Q: A tyrosine lies between two closely spaced cysteines in the target, a thiol reductase thioredoxin from Aerococcus. How does a 90-residue minibinder meet the surface around it?

Target sequence: MAYSESEFNEAVEKLNWVNAKDLLSNLDSKEESLVFVGRPTCPYCRKFLPKLIEIIESDDLEIAYLDSTATAESVAIQEFREQAQVATVPALVRIGGEKRLENLGVDSSDSIESIREKIAQ

Starting binder: NIIIEILKILEKIITNIIEAVKDANPEELKQIISYYETLQKKKRQFIEIVKEAKSGKDRKEVLEKFKILRAQLKLLNYDVLSIIMNRKNQ

A model of the two together, with the target as the first chain:
Amino acid sequence: MAYSESEFNEAVEKLNWVNAKDLLSNLDSKEESLVFVGRPTCPYCRKFLPKLIEIIESDDLEIAYLDSTATAESVAIQEFREQAQVATVPALVRIGGEKRLENLGVDSSDSIESIREKIAQ
Amino acid sequence: NIIIEILKILEKIITNIIEAVKDANPEELKQIISYYETLQKKKRQFIEIVKEAKSGKDRKEVLEKFKILRAQLKLLNYDVLSIIMNRKNQ
Repeated sequence: MAYSESEFNEAVEKLNWVNAKDLLSNLDSKEESLVFVGRPTCPYCRKFLPKLIEIIESDDLEIAYLDSTATAESVAIQEFREQAQVATVPALVRIGGEKRLENLGVDSSDSIESIREKIAQ
Repeated sequence: NIIIEILKILEKIITNIIEAVKDANPEELKQIISYYETLQKKKRQFIEIVKEAKSGKDRKEVLEKFKILRAQLKLLNYDVLSIIMNRKNQ
């Protein structure tokens, strides 16, 4: 079931919030990290996030959150989304490792197992 | 020319809003209205920056304001496009 905006906000408060400038600075990191890009006003993000939270909790994953509406970083967010090919949200992006920057291509209608498969690649 | 780029983005946002309204459900329509209101605010900001440019204010400062506005408009366009594209993936 999709989250309300309030439920979305409560869920992302538990995640590590990141900014786009730091993400762009970490492309050459040897360690991979995962970032969920979204916002509470997007109904597709509210449909996607409950499934992602279940994966985080059941698989003990660490996934950061980039708020796509953060106006203080508009230039950096736009630059990050352009480089990562994040035209739509929700999106799940891998930072670092061999590929440096990879949009996993998730969709709000993906099953939990489909999301897991995209993360595992 | 950054002014021309901004005008083209403004036109694209309107085109995408029109597309997003088609077959919009009530929640999508609420979002579209909010994006349209944001667009109107950005258009007013654009006019204010143009007035600053005409008044001879620091050219580097004015250019920076145009760059910030361009980024914000590209992000707004992404928001509108998200409605259209996510609908297609359903």

A: The structures and binding effects described here are inferred by computation, not observed in experiments. The binder's second helix lies against that tyrosine, Tyr44, and the target's nearby Arg39, Pro43 and Arg46. Its third helix runs from the target helix bearing Gln78 across the loop bearing Val89. Every swap is in the binder, and each mutant is built on and compared with the incumbent, the best design so far.

Q: What does K67W/A71W/M85T do?

A: In the third helix, Lys67 grazes target Val75, Ala71 rests against Val75 and Gln78, and Met85 meets target Thr88. Predicted affinity is far lower, and no reliable bound arrangement emerges. Tryptophan may be too large for the alanine's space, though any of the swaps could contribute.

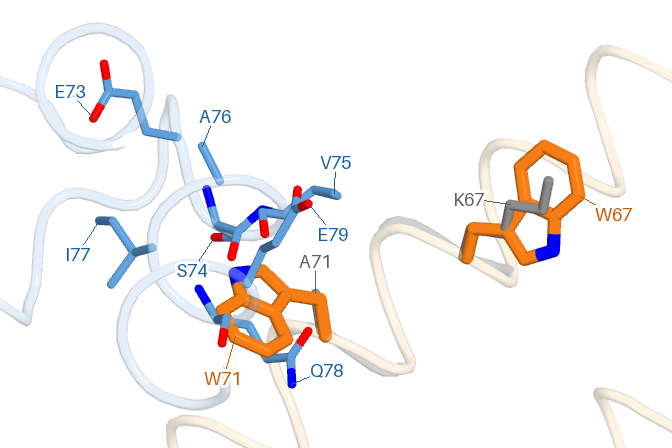
A71W and K67W are overlaid on the incumbent's placement near target Val75 and Gln78, with old side chains gray, new ones orange and target residues blue. Only one of the repeated predictions is pictured each time, with dashes for its possible hydrogen bonds; the text goes by what most predictions agree on, which may be fewer bonds.

Q: And D79E/S82D?

A: Asp79 forms a salt bridge with target Arg39, while Ser82 touches target Thr88 and hydrogen-bonds to the Val89 backbone. The mutant is predicted to bind worse. Its placement is uncertain, but burying a carboxylate against that loop could be costly.

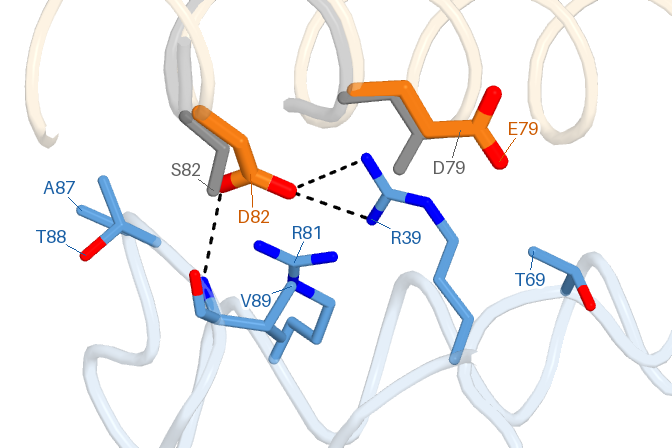
S82D and D79E appear with target Arg39, Thr88 and Val89.

Q: What about L75W/N89H?

A: Leu75 nestles among target Ser74, Ile77 and Gln78, and Asn89 hydrogen-bonds to target Asp107. Predicted affinity is much lower, with no dependable model of the complex. The indole may crowd the target helix, or histidine may miss the hydrogen bond.

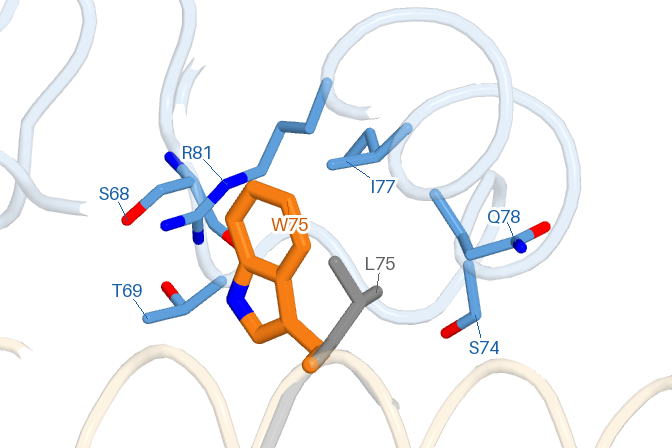
L75W is shown beside target Ser74, Ile77 and Gln78.

Q: How does Q31L/Y78D/S82T fare?

A: Gln31, in the second helix, touches target Pro43; Tyr78 lies against target Arg81 and Ala87; Ser82 bonds to the target's Val89 backbone. This combination is predicted to bind far worse and finds no clear position. Replacing a broad ring with a short acid plausibly costs packing, but the effects cannot be separated.

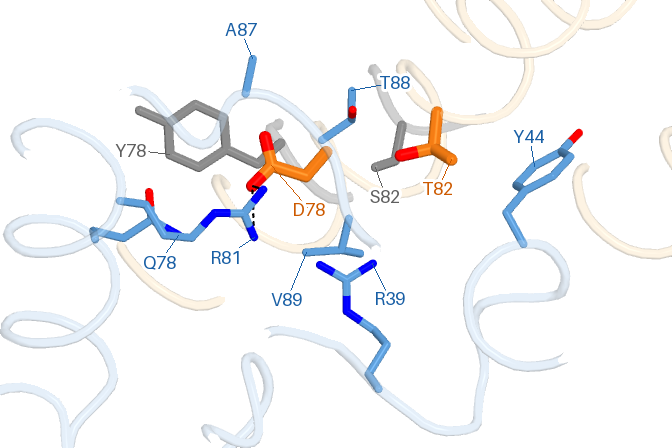
Y78D and S82T appear with target Arg81, Ala87 and Val89.

Q: What happens with Y35E/S82Y/Q90V?

A: Second-helix Tyr35 hydrogen-bonds to target Arg39, Ser82 sits against the target's Val89 loop, and terminal Gln90 skims target Tyr44, Lys47 and Ser109. Predicted affinity is far lower. The new contacts are unresolved, though a tyrosine may simply not fit where serine does.

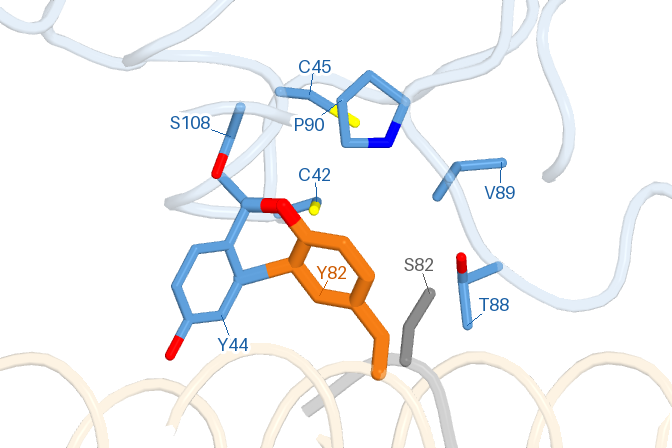
S82Y is drawn among target Cys42, Tyr44 and Val89.

Q: And L75F/R87L?

A: Leu75 contacts the target helix around Ile77, whereas Arg87 only brushes target Tyr44. The mutant is predicted to bind much worse, without a trustworthy docking arrangement. Together with the tryptophan mutant, this hints that aromatic rings suit binder position 75 poorly, although neither swap comes alone.

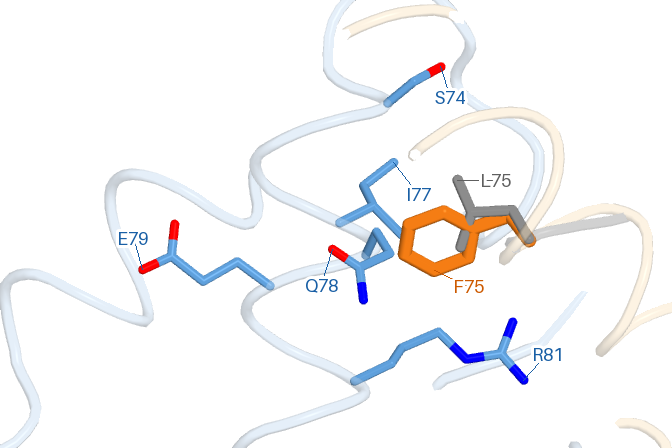
L75F is overlaid on the incumbent's placement beside target Ser74, Ile77 and Gln78.

Q: What comes of E37Q/S82T?

A: Glu37, in the second helix, has no lasting target contact; Ser82 touches target Thr88 and bonds to the Val89 backbone. Predicted affinity is far higher, and this mutant becomes the incumbent. Thr82 keeps those contacts and adds packing against target Tyr44 and Val89. Elsewhere, binder Lys74 gains a salt bridge to target Glu82, while binder Gln31 loosens from Pro43.

Threonine retains a hydroxyl and adds a methyl group, which may fill a small gap. If so, the accompanying swaps outweigh that benefit in Q31L/Y78D/S82T. A contribution from E37Q cannot be excluded.

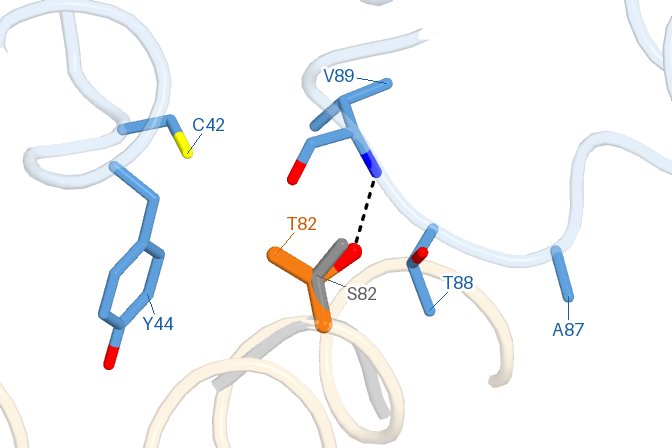
S82T is shown with target Tyr44, Thr88 and Val89.

Q: On that background, what does L75E/Y78E/D79E do?

A: Leu75 and Tyr78 cover the target patch around Ile77 and Arg81, and Asp79 pairs with target Arg39. The result is predicted to bind far worse, and no convincing complex forms. Clustered glutamates probably sacrifice nonpolar packing and may repel each other, despite the nearby arginines.

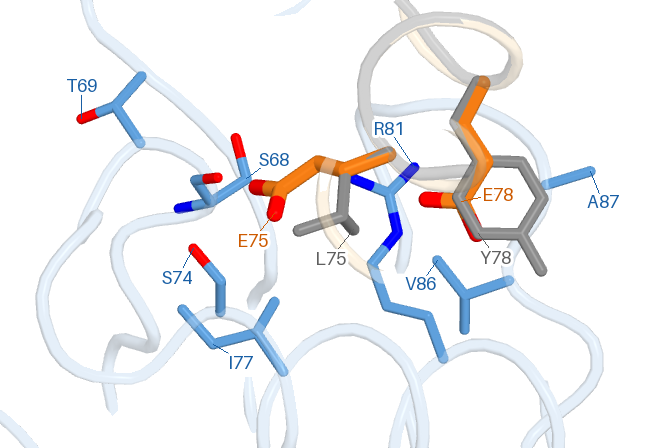
L75E and Y78E are overlaid on the incumbent's placement near target Ile77, Arg81 and Ala87.

Q: How about T82L/Q90F?

A: Thr82 bonds to the target's Val89 backbone, and both it and Gln90 lean on target Tyr44. Predicted affinity is much lower, with the binder's position left uncertain. Leucine is bulkier than threonine and has no hydroxyl, either of which could matter.

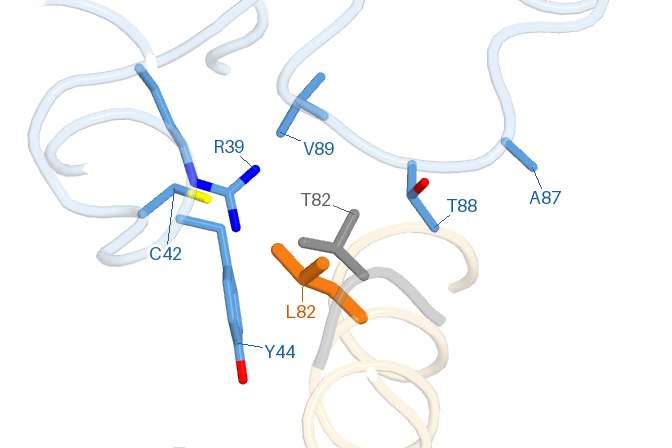
T82L appears beside target Tyr44, Thr88 and Val89.

Q: And Q72H/Y78F?

A: Gln72 grazes target Ser74, and Tyr78 rests on target Arg81 and Ala87. This pair is predicted to bind far worse. Both new residues keep those contacts, but binder Leu75 loses its packing on target Ile77. That loss or the missing hydroxyl may contribute, though the contacts hardly explain so large a drop.

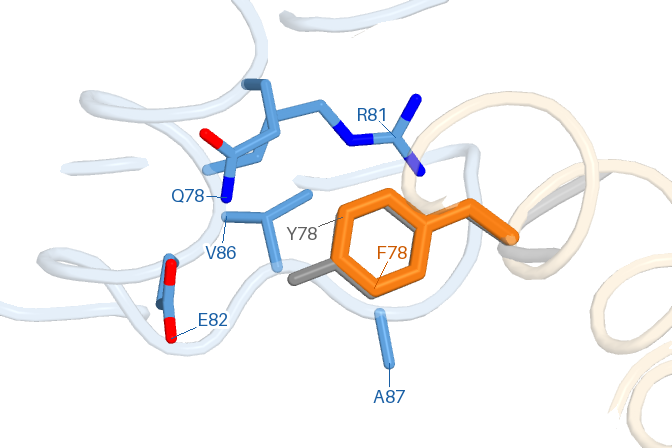
Y78F is drawn with target Arg81 and Ala87.

Q: What follows from E27A/Y78R?

A: Second-helix Glu27 touches target Pro43 and forms a salt bridge with Arg46; Tyr78 lies on target Arg81 and Ala87. Predicted affinity is far lower, and the complex is poorly defined. Alanine cannot keep the salt bridge, and the new arginine may be repelled by Arg81.

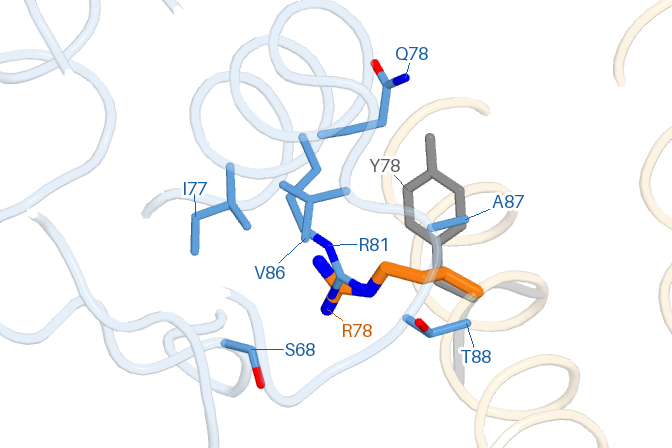
Y78R is overlaid on the incumbent's placement near target Arg81 and Ala87.

Q: What about A71Y/N89L?

A: Ala71 faces target Val75 and Gln78. Asn89 hydrogen-bonds to target Asp107 and, through its own backbone, to Ser109. The mutant is predicted to bind much worse, with no settled placement. Tyrosine, like tryptophan, may overfill position 71, while leucine's side chain cannot hydrogen-bond.

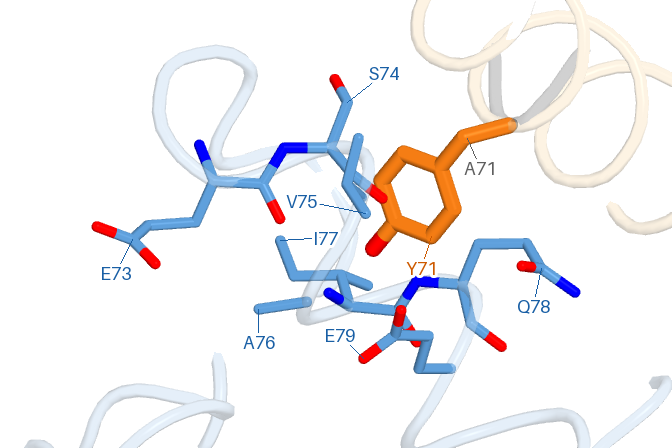
A71Y is overlaid on the incumbent's placement beside target Val75 and Gln78.

Q: How does Q31H/K74E compare?

A: Gln31 lightly touches target Arg39, Thr41 and Pro43; Lys74 lies along target Gln78 and pairs with Glu82. Predicted affinity is far lower. His31 settles against Pro43 and Glu74 still meets Gln78, but the salt bridge is gone. Placing an acid opposite an acid is a likely cause.

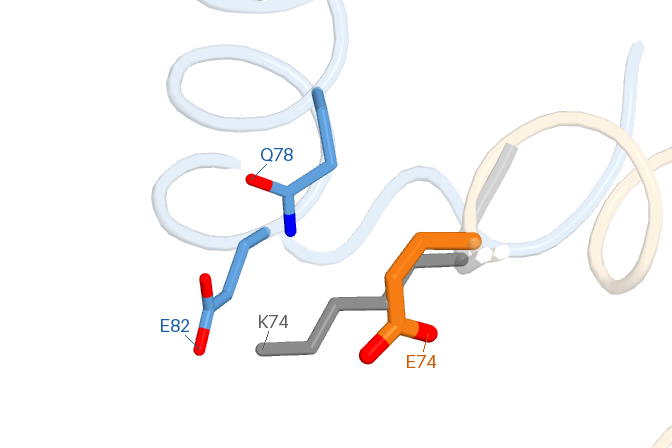
K74E is shown with target Gln78 and Glu82.

Q: And E28G/K74H/Y78F?

A: Second-helix Glu28 hydrogen-bonds to target Tyr44, Lys74 pairs with target Glu82, and Tyr78 covers target Arg81 and Ala87. This mutant is predicted to bind far worse. His74 and Phe78 preserve the packing, but the hydrogen bond and salt bridge disappear, suggesting that packing alone is insufficient. Glycine may also destabilize the helix.

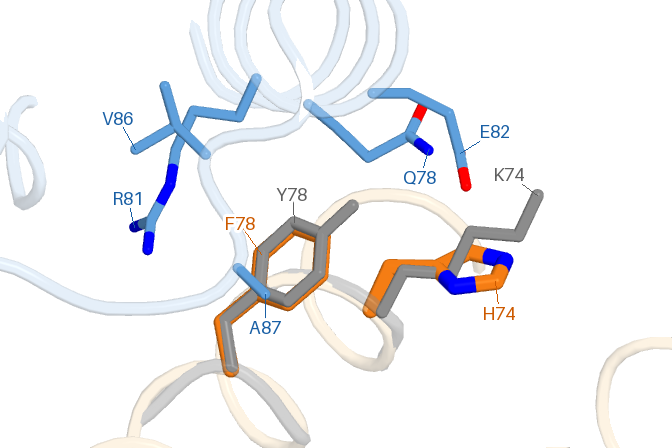
Y78F and K74H appear with target Gln78, Arg81 and Glu82.

Q: What does L29F/I49L/M85E do?

A: Leu29 and Ile49, in the second helix, make no persistent target contact, while Met85 touches target Thr88. Predicted affinity is higher, so all three swaps pass into the incumbent. Glu85 still lies against Thr88, and Phe29 and Leu49 stay out of the interface. The contacts do not explain the gain; better packing within the binder or a more suitable surface charge is possible.

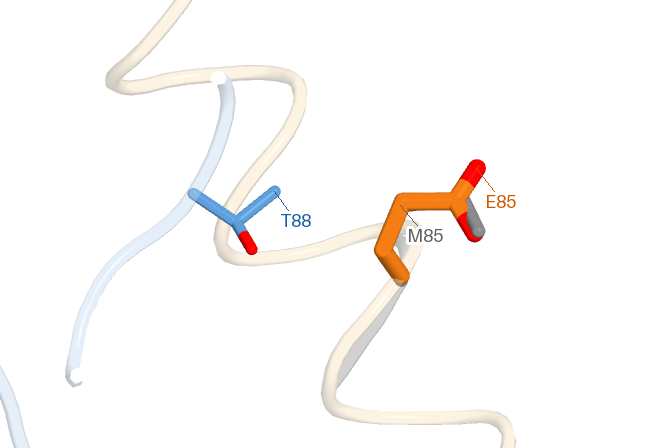
M85E is drawn beside target Thr88.

Q: From there, how does K67M/K74H/T82K fare?

A: Lys67 brushes target Val75, Lys74 bridges to target Glu82, and Thr82 fits against target Tyr44, Thr88 and Val89. The mutant is predicted to bind much worse and cannot be placed reliably. A long, charged lysine may not fit at position 82, and histidine probably forfeits the salt bridge again.

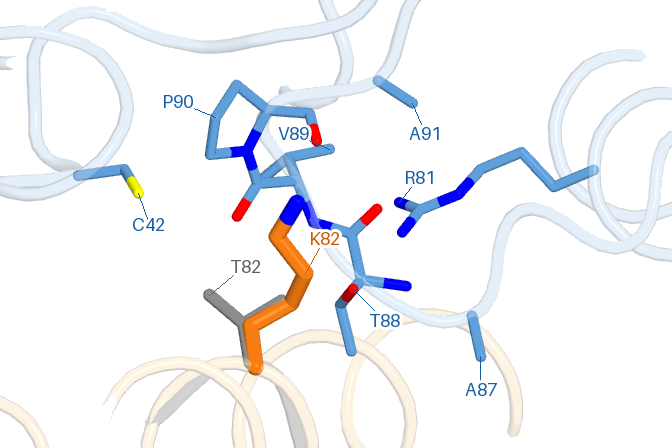
T82K is overlaid on the incumbent's placement near target Cys42, Thr88 and Val89.

Q: What about T82L/Q90V?

A: Thr82 holds its bond to the target's Val89 backbone, while Gln90 now only skims target Tyr44 and Ser109. Predicted affinity is far lower, with no credible bound arrangement. T82L gives this result alongside either replacement for Gln90, which casts suspicion on the leucine without isolating it.

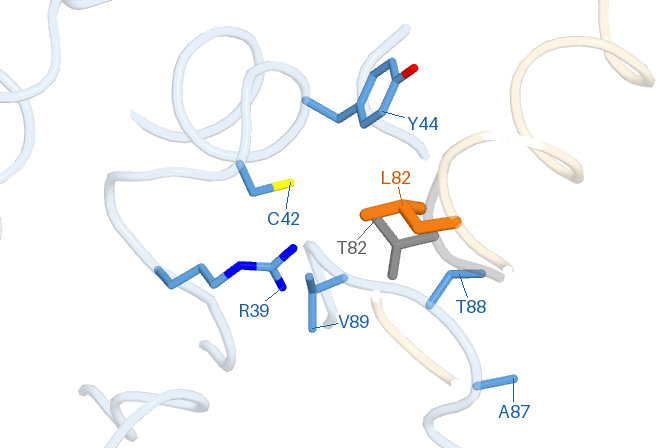
T82L is shown among target Cys42, Tyr44 and Val89.

Q: And L81M/N86K?

A: Leu81 grazes target Ala87 and Thr88; Asn86 rests on target Tyr44 and hydrogen-bonds to the Val89 backbone. The pair is predicted to bind far worse. Met81 brushes only Thr88, and Lys86 keeps the Tyr44 contact without the hydrogen bond. Binder Thr82 also loses its packing on Val89, and Lys74 its salt bridge. Asparagine's short amide may help seat the whole helix.

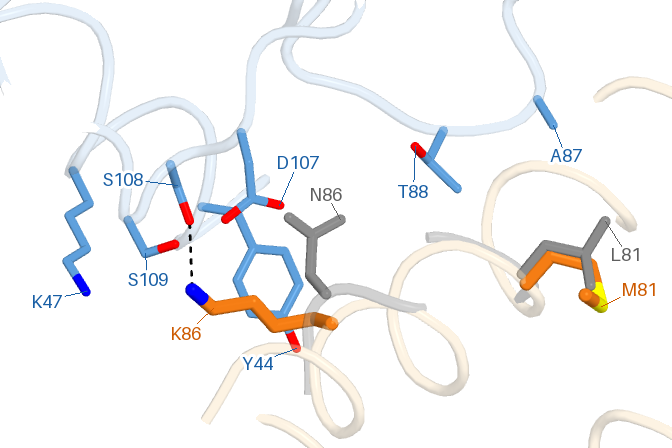
N86K and L81M appear with target Tyr44, Ala87 and Thr88.

Q: Which design is best overall?

A: The incumbent carrying L29F/E37Q/I49L/S82T/M85E. It is predicted to bind far better than the start, and its interface is modelled with confidence.

Final binder: NIIIEILKILEKIITNIIEAVKDANPEEFKQIISYYQTLQKKKRQFIELVKEAKSGKDRKEVLEKFKILRAQLKLLNYDVLTIIENRKNQ

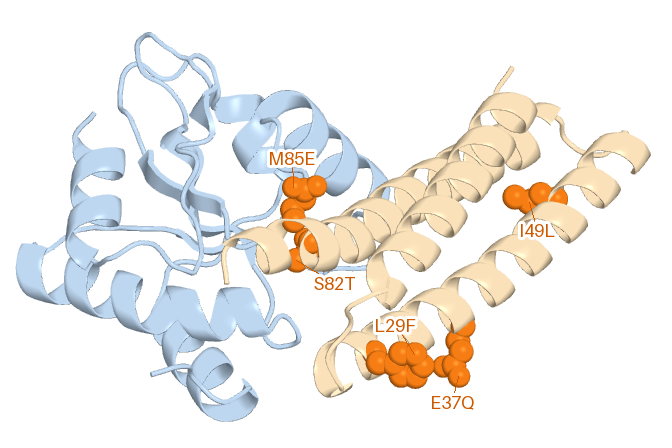
The whole final complex has the target in pale blue, the binder in pale orange and side chains that differ from the start as orange spheres.

Q: So what does this target want from a binder?

A: The predictions favor compact polar side chains that hydrogen-bond to the target's Val89 backbone while packing against Tyr44: threonine at binder position 82 and asparagine at 86. Along the target helix from Ser74 to Glu82, they favor a small alanine at 71, a positive lysine at 74, an aliphatic leucine at 75 and tyrosine at 78.

Polar partners surround this core. The binder's acidic Glu27 and Asp79 pair with target Arg46 and Arg39, and its Glu28, Tyr35 and Asn89 hydrogen-bond to target Tyr44, Arg39 and Asp107, respectively. Binder position 85 accommodates glutamate against Thr88.

Since every mutant combines swaps, lessons about single positions remain inferences. With that caution, the predictions favor avoiding aromatic rings at binder positions 71 and 75, bulky or charged residues at 82, charge or even phenylalanine at 78, and swaps that give up the Lys74 salt bridge or the hydrogen bonds to the target's Val89 backbone.